# Editing an antibody against a Tsarbombavirus transcription factor

The target is a transcription factor from an unclassified Tsarbombavirus, possibly just one domain of it.

Target sequence: MAKTGWENYDLETEMSKCNTAQLLMLFKREDDKYSAECGKFVQLHAHLTDAGKAEMEAKCKSLDEGRQRIALRIAELLTKTK

Starting antibody Fv (VH and VL, each numbered sequentially): VH: EVQLQESGAELMKPGASVKISCKATGYTFTDYDIEWIKQRPGHSLEWIGEIDPSDGYTYYNEKVKGKVTFTADASSNTAYMQLSSLTSEDSAVYYCARDNGYLDYWGQGTTLTVSS VL: DIELTQSPATLSVTPGDSVSLSCRASQSVVILLHWYQQKSHESPRLLIKYAYILESGIPSRFSGSGSGTDFTLSINSVETEDFGVYFCQQDWDDVKTFGGGTKLDIK

This is the structural model for those sequences.
Amino acid sequence: MAKTGWENYDLETEMSKCNTAQLLMLFKREDDKYSAECGKFVQLHAHLTDAGKAEMEAKCKSLDEGRQRIALRIAELLTKTK
Amino acid sequence: EVQLQESGAELMKPGASVKISCKATGYTFTDYDIEWIKQRPGHSLEWIGEIDPSDGYTYYNEKVKGKVTFTADASSNTAYMQLSSLTSEDSAVYYCARDNGYLDYWGQGTTLTVSS
Amino acid sequence: DIELTQSPATLSVTPGDSVSLSCRASQSVVILLHWYQQKSHESPRLLIKYAYILESGIPSRFSGSGSGTDFTLSINSVETEDFGVYFCQQDWDDVKTFGGGTKLDIK
């Protein structure tokens, strides 16, 4: 299976290097990516085979999970130091 | 309407640096990423990387990391690519292109020649 | 990186012939595969987006097909203005890649 740059240790590594402000920038980048890719999925949906729909849906879910992981990390930092 | 105008041809010596410009007209510059593509004579197209002009975010092909720097100036609607430590392998035509999910508009290309 | 393999490398034809150009991906790109034409001394031009959607202003003799890993660009009745190099490009991965090109030459 193809993996995006999101699916593995690369996200956790990037996040571990980030303070809260950098995590907000990382979240914005990944939220923009999520919106773009899911926009493509909606736009192209009628043109896709069942296999293509599954592949694009899986990519969208993976991006959404990455966004959520970044958001969780931000919340953890903000609640531990304030 | 949409047009990407690149800077003129460059003749450079090894070890120098060069900055290629790409001026956008006919659309809202900050709404689309700018992609940079290299083409050596008789070779295919090689993606170098991209810049988001709205916030300056860049993403580079790993093969060119440390060689290339992208910048963008929203006030002049111009994207820039700087190449450092030039070698003969950098001799190529360089294109900028607008990313709309596909590369719908391309600059005319900037020919870079690096010779001893 | 997703590798795109185009074949044949060169295709020699007479105007009026119909041709098909192949692009094969090393892994699925679904339909995020685009086709470009580059004529001698010019910039590439977008022909087909998302495997088969014709870009505005491109003649209807061009068509595309495929999904996943195998893609085809077809030209029905080649005209003299169609000679040049054709590239496929994938946008599934964050790292964009192009095929090696197919040169369409006059016989």

The structures here are computed rather than measured, so read every effect on binding as a prediction.

## Round 1: VL I31G, Y50F, Y52K and D91G

The starting design is our template, the best so far. VL I31 and Y50 rest against the target's L44, with VL I31 also reaching L48. VL Y52 hydrogen-bonds to target H47, and VL D91 forms a salt bridge with target K40.

Consider these four edits, which together are predicted to worsen binding sharply. No reliable pose emerges, perhaps because so many contacts are disturbed at once. The template stays.

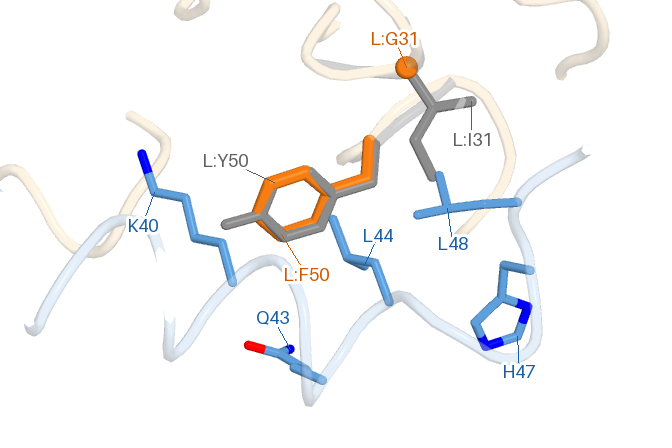
VL Y50F and I31G overlaid on the template's pose near target L44, H47 and L48, with old side chains gray, new ones orange and target residues blue. The close-ups each come from a single predicted structure, whose polar contacts are dashed; the description keeps to bonds found in a majority of the models.

## Round 2: VH Y57K and VL D93L

VH Y57 packs against and hydrogen-bonds to the target's R29, while VL D93 grazes its K3.

The predicted effect is far weaker binding, with no dependable pose, so both edits are dropped. Lysine may repel R29, though neither edit is tested alone.

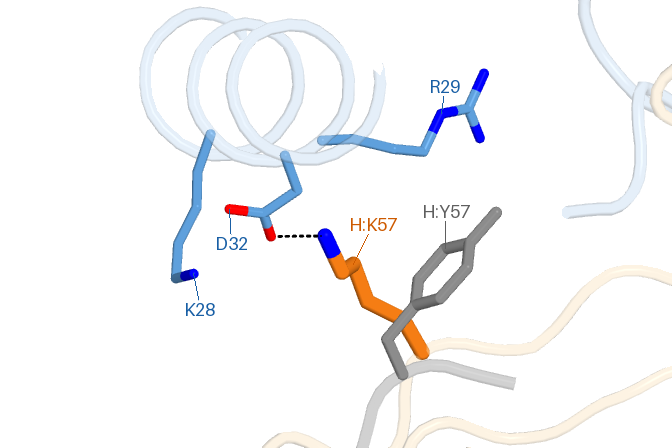
VH Y57K near target K28, R29 and D32.

## Round 3: VL S28Q and I31R

VL S28 hydrogen-bonds to the target's E55, and VL I31 sits against its L44 and L48.

Binding-wise, this variant is modeled as badly impaired and is discarded. Its position is uncertain, but charged arginine seems a poor partner for leucines.

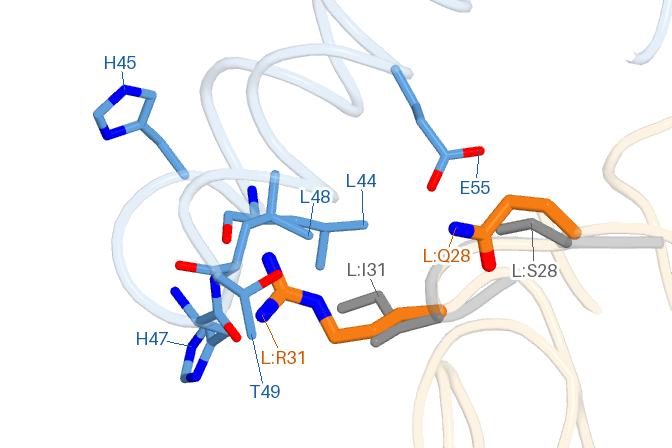
VL I31R and S28Q overlaid on the template's pose near target L44, L48 and E55.

## Round 4: VL V30I and Y52S

VL V30 nestles against the target's G52, E55 and M56, and VL Y52 leans on its H47.

For predicted binding, the pair is very harmful, and the template stands. The model finds no convincing pose. Isoleucine may crowd its site, or serine may fall short of H47.

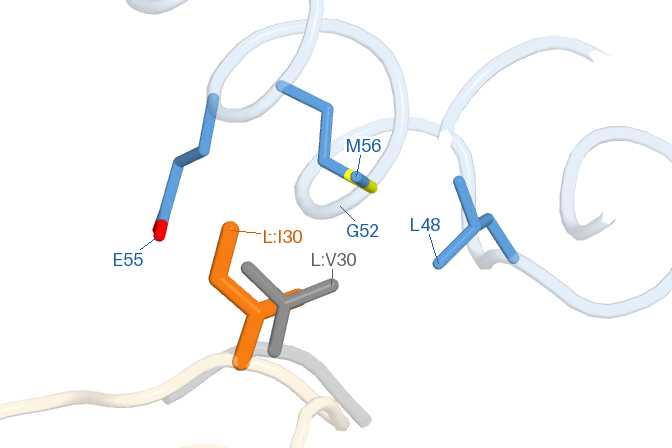
VL V30I among target L48, G52, E55 and M56.

## Round 5: VH Y57D with VL S28D, I53Q and W92R

VH Y57 contacts the target's R29, VL S28 bonds to its E55, and VL I53 brushes its L44. VL W92 lies across target E55, M56 and K59.

These edits yield a much looser predicted binder with no settled pose, and none is kept. Losing tryptophan's broad surface is one of several plausible causes.

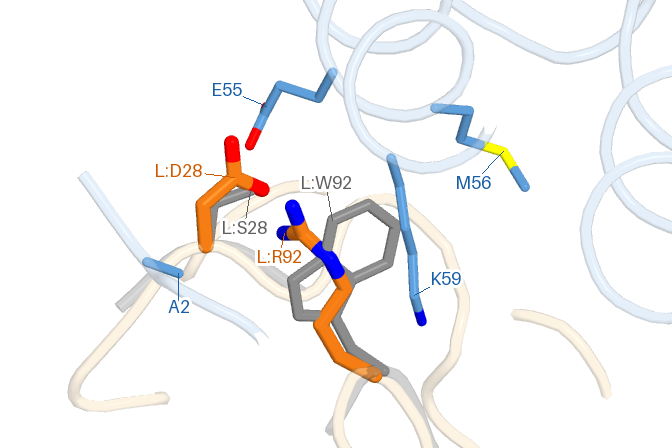
VL W92R and S28D overlaid on the template's pose near target E55, M56 and K59.

## Round 6: VL Y52R and D94Q

VL Y52 packs against the target's H47 and hydrogen-bonds to its side chain and backbone. VL D94 forms a salt bridge with target K33.

Consider this pair, which is predicted to leave binding about the same. Both new side chains only skim their old partners, and the contacts don't explain why that costs so little. The template remains.

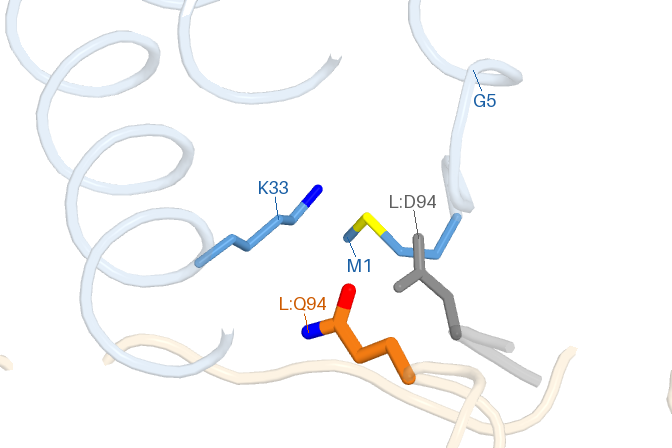
VL D94Q near target G5 and K33.

## Round 7: VH Y59Q

VH Y59 has no lasting contact with the target.

With glutamine there, predicted binding is comparable to the template's, and the edit is set aside. Glutamine makes no lasting contact either, which probably explains the tolerance, although VL W92 gains packing against target W6.

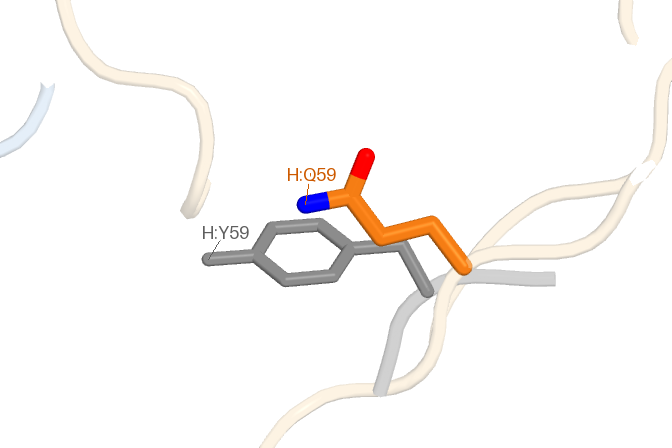
VH Y59Q, with no target residue close enough to draw.

## Round 8: VL S28P, I31D, Y52I and D94A

The original residues touch the target's E55, its L44 and L48, its H47, and its K33, respectively.

Binding-wise, the variant is predicted to be severely impaired, and it is dropped. No pose is trustworthy. The edits remove polar bonding groups and bring a charge toward leucines, and any of that could contribute.

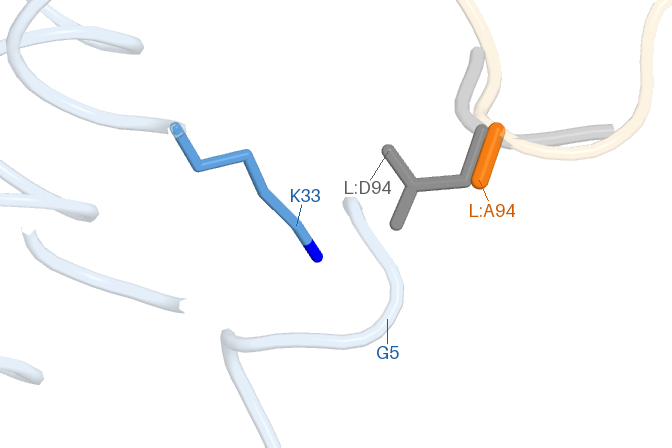
VL D94A overlaid on the template's pose near target G5 and K33.

## Round 9: VL I31Y

VL I31, in CDR-L1, packs against the target's L44 and L48.

For modeled binding, tyrosine is very harmful, leaving no credible pose, so isoleucine stays. Glycine, arginine and aspartate also appeared in poorly faring variants, suggesting that this patch prefers a medium-sized aliphatic side chain.

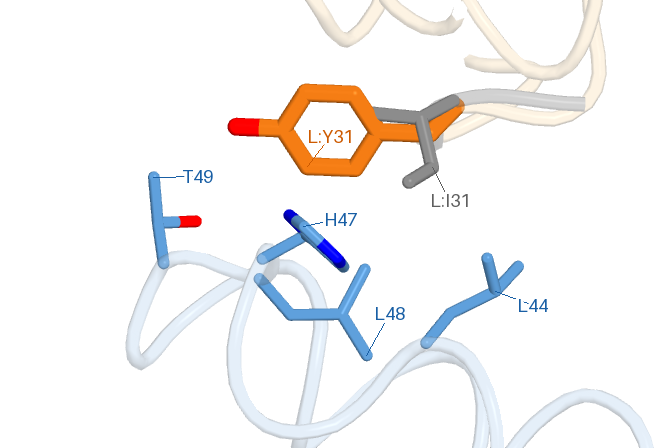
VL I31Y overlaid on the template's pose near target L44, H47 and L48.

## Round 10: VL S28D

VL S28 offers its hydroxyl to the target's E55.

Aspartate yields a far looser predicted binder with no clear pose, and serine is retained. Replacing a small hydrogen-bond donor with a negative charge beside glutamate probably turns attraction into repulsion.

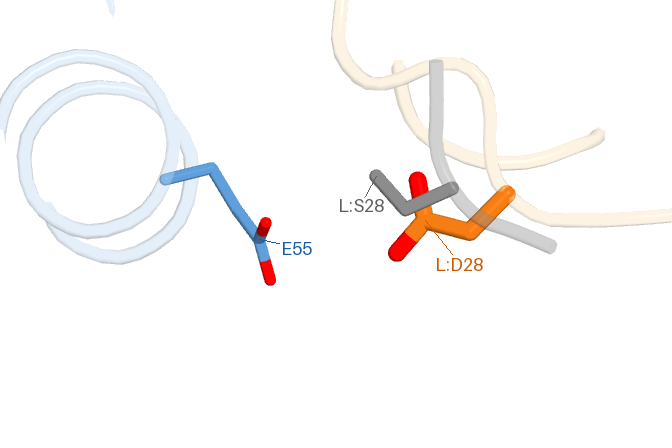
VL S28D beside target E55.

## Round 11: VL V30R and W92Q

VL V30 and W92 both press on the target's E55 and M56, and the backbone of VL W92 hydrogen-bonds to its K59.

Consider these two edits, which are expected to weaken binding greatly. The model cannot place the variant reliably, possibly because both hydrophobic partners of M56 turn polar. The template is unchanged.

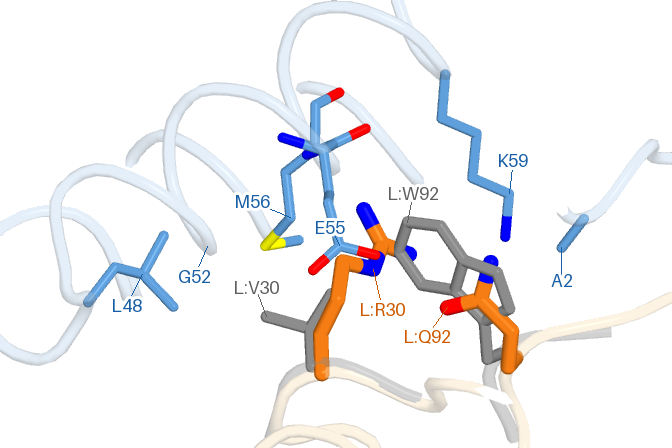
VL V30R and W92Q overlaid on the template's pose near target E55, M56 and K59.

## Round 12: VL Y52F

VL Y52, in CDR-L2, both packs against and hydrogen-bonds to the target's H47.

The computed effect of removing its hydroxyl is a large drop in binding, with no dependable pose, so tyrosine stays. Lost hydrogen bonding is a tempting but incomplete explanation, since arginine was tolerated here in round 6 with hardly any contact.

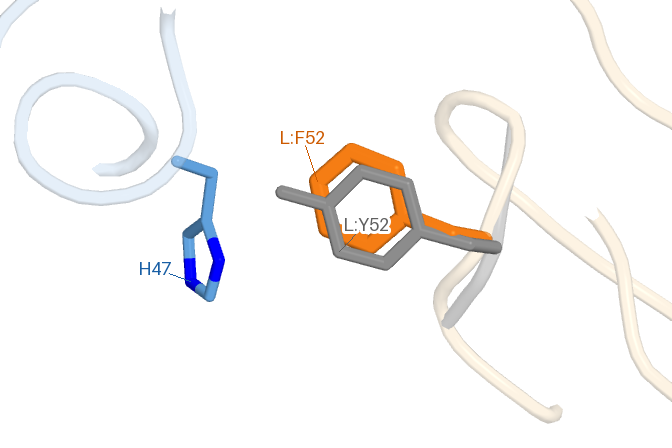
VL Y52F beside target H47.

## Round 13: VL D93S

VL D93, in CDR-L3, only grazes the target's K3.

Binding-wise, the serine variant is predicted to be improved, and it becomes the template. Serine makes no persistent contact and VL Y52 gives up a hydrogen bond to target H47, so the contacts don't account for the gain.

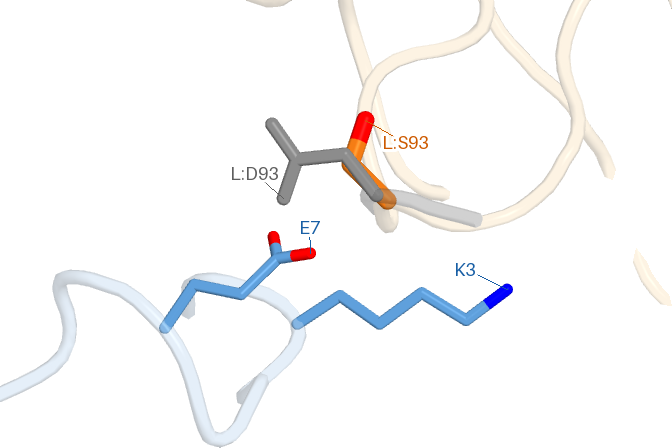
VL D93S near target K3 and E7.

## Round 14: VL L32E and D94R

VL L32 packs against the target's M56, and VL D94 pairs with its K33.

For predicted binding, the combination is beneficial, and it is the new template. The pose shifts. VL E32 forms a salt bridge with target K40, despite nearby E37. VL R94 bridges to target E7 and E30, and its backbone hydrogen-bonds to W6 and N8, though its charge sits near K33.

VH E50 and D52 gain salt bridges to target R29 and K28, respectively, while VH Y57 loses its hydrogen bond. Better charge pairing overall may explain the gain, which neither edit can claim alone.

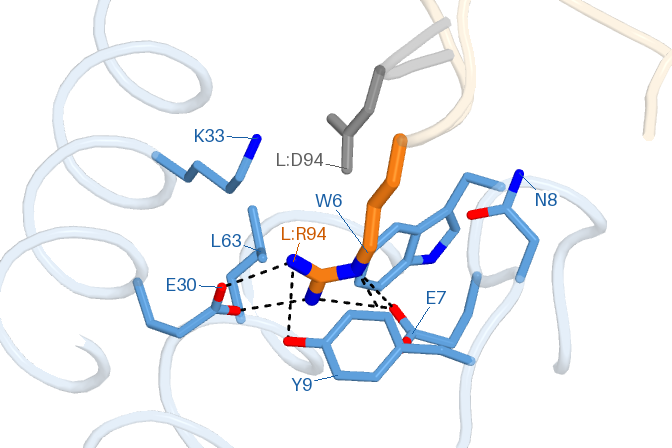
VL D94R among target W6, E7, N8, E30 and K33.

## Round 15: VH Y57Q, Y59Q and G101N with VL R94D

VH Y57 rests on the target's R29, VH Y59 brushes its Y9, and VH G101 has no stable contact. VL R94 lies along the target's W6–Y9 loop and pairs with its E7 and E30.

These edits yield a tighter predicted binder, and all carry forward. VH Q57 packs against target M25 and hydrogen-bonds to its backbone, VH N101 meets target K40, and VH Q59 skims target N8 and K33. The restored VL D94 keeps hydrogen bonds to the loop and regains its salt bridge with K33. Together, these contacts may outweigh losses such as the VH E50 bridge to target R29.

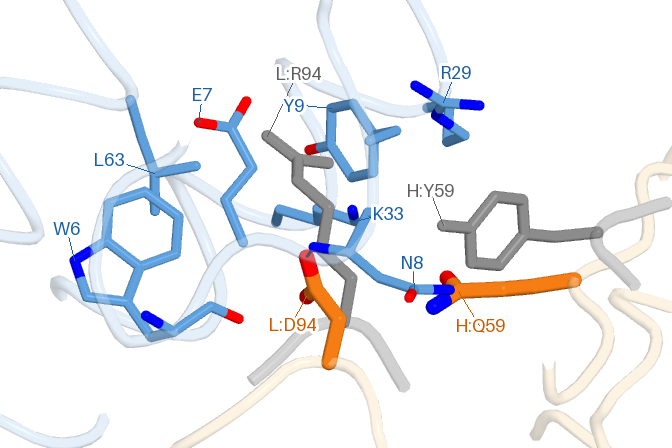
VL R94D and VH Y59Q near target W6, E7, N8 and K33.

## Round 16: VH S54T

VH S54, in CDR-H2, hydrogen-bonds to the target's K28.

Consider threonine here, which is predicted to worsen binding. The hydrogen bond disappears, as do contacts from VH D55 to target M25 and from VL S93 and D94 to target W6. The extra methyl group may misalign the hydroxyl, and serine stays.

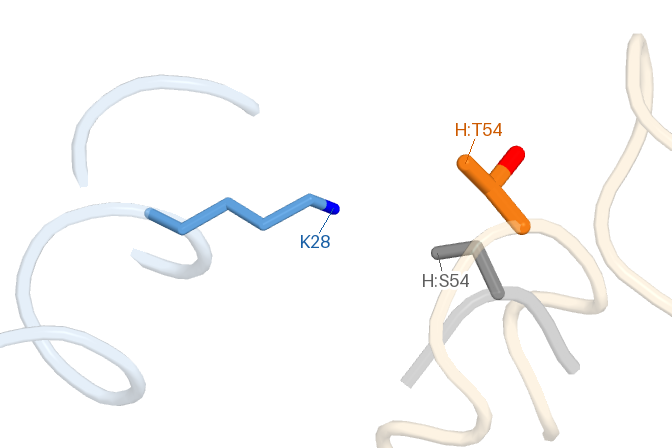
VH S54T beside target K28.

## Round 17: VL D94E

VL D94 pairs with the target's K33, packs against its E7 and N8, and hydrogen-bonds to the backbone of W6 and N8.

The modeled effect of glutamate is reduced binding, so aspartate remains. The salt bridge and hydrogen bonds survive, but packing on E7 is lost. The longer side chain also brings its charge near target E30, a likely source of repulsion.

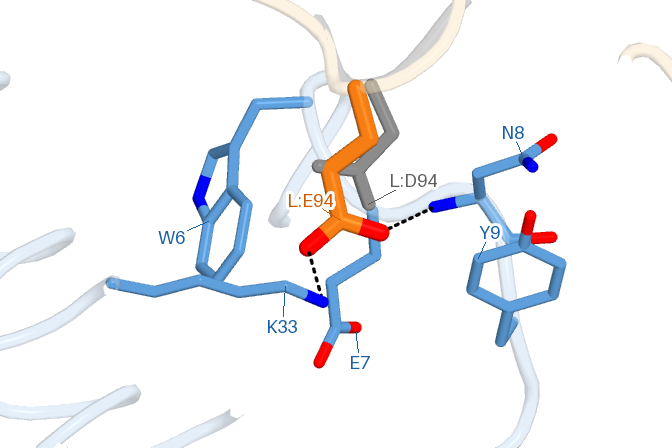
VL D94E near target W6, E7, N8 and K33.

## Round 18: VL E32D and I53M

VL E32 packs against and forms a salt bridge with the target's K40, while VL I53 just reaches its L44.

Binding-wise, the variant is predicted to be essentially unchanged, and the template stays. Aspartate keeps the salt bridge but loses the packing. VL M53 now rests on L44 and VL Y50 on K40, so the changes may offset each other.

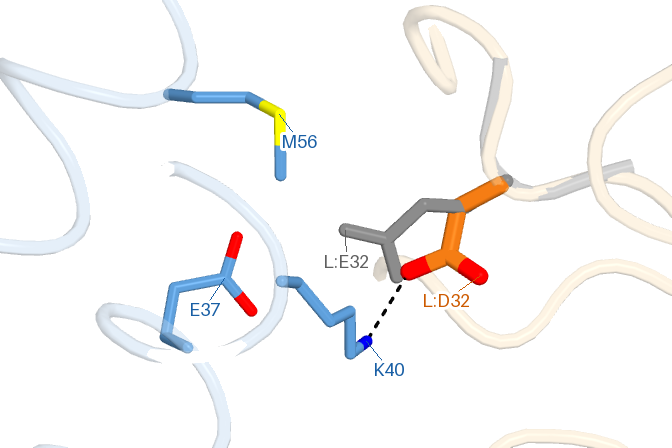
VL E32D near target E37, K40 and M56.

## What this target wants from a binder

The best design comes from round 15 and carries VH Y57Q, Y59Q and G101N with VL L32E and D93S. Its predicted binding is far better than the starting design's, and its modeled interface is moderately confident.

Final design: VH: EVQLQESGAELMKPGASVKISCKATGYTFTDYDIEWIKQRPGHSLEWIGEIDPSDGQTQYNEKVKGKVTFTADASSNTAYMQLSSLTSEDSAVYYCARDNNYLDYWGQGTTLTVSS VL: DIELTQSPATLSVTPGDSVSLSCRASQSVVIELHWYQQKSHESPRLLIKYAYILESGIPSRFSGSGSGTDFTLSINSVETEDFGVYFCQQDWSDVKTFGGGTKLDIK

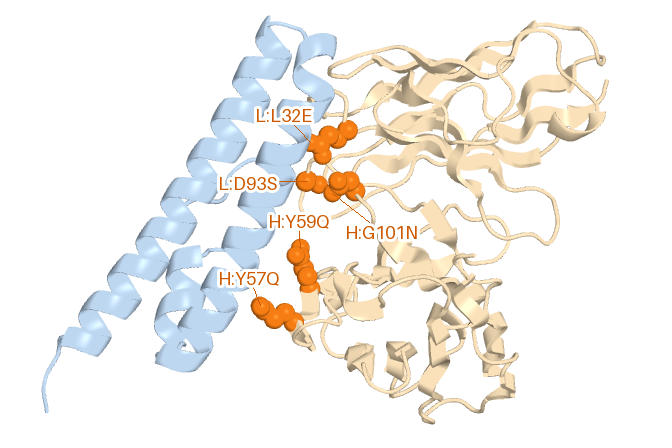
The final complex, with the target pale blue, the binder pale orange and side chains that differ from the start as orange spheres.

The predictions favor hydrophobic VL side chains against the target's helices: VL I31 and Y50 on L44, and VL V30 and W92 on M56. Only the isoleucine was tested alone. They also favor small hydroxyl groups at VL S28 and VH S54, facing target E55 and K28, and VL Y52 against target H47, although arginine was tolerated there in one pairing.

Acidic side chains meet the target's lysines: VH D52 and D55 at K28, VL E32 and D91 at K40, and VL D94 at K33. Position 94 also grips the target's W6–N8 loop and accepted arginine in one combination. Serine is favored over aspartate at VL 93, while VH Q57 and N101 have support only as part of a group.

The predictions argue against a negative charge at VL 28, tyrosine at VL 31 and phenylalanine at VL 52. Even one extra carbon, as in VH S54T or VL D94E, is expected to weaken binding.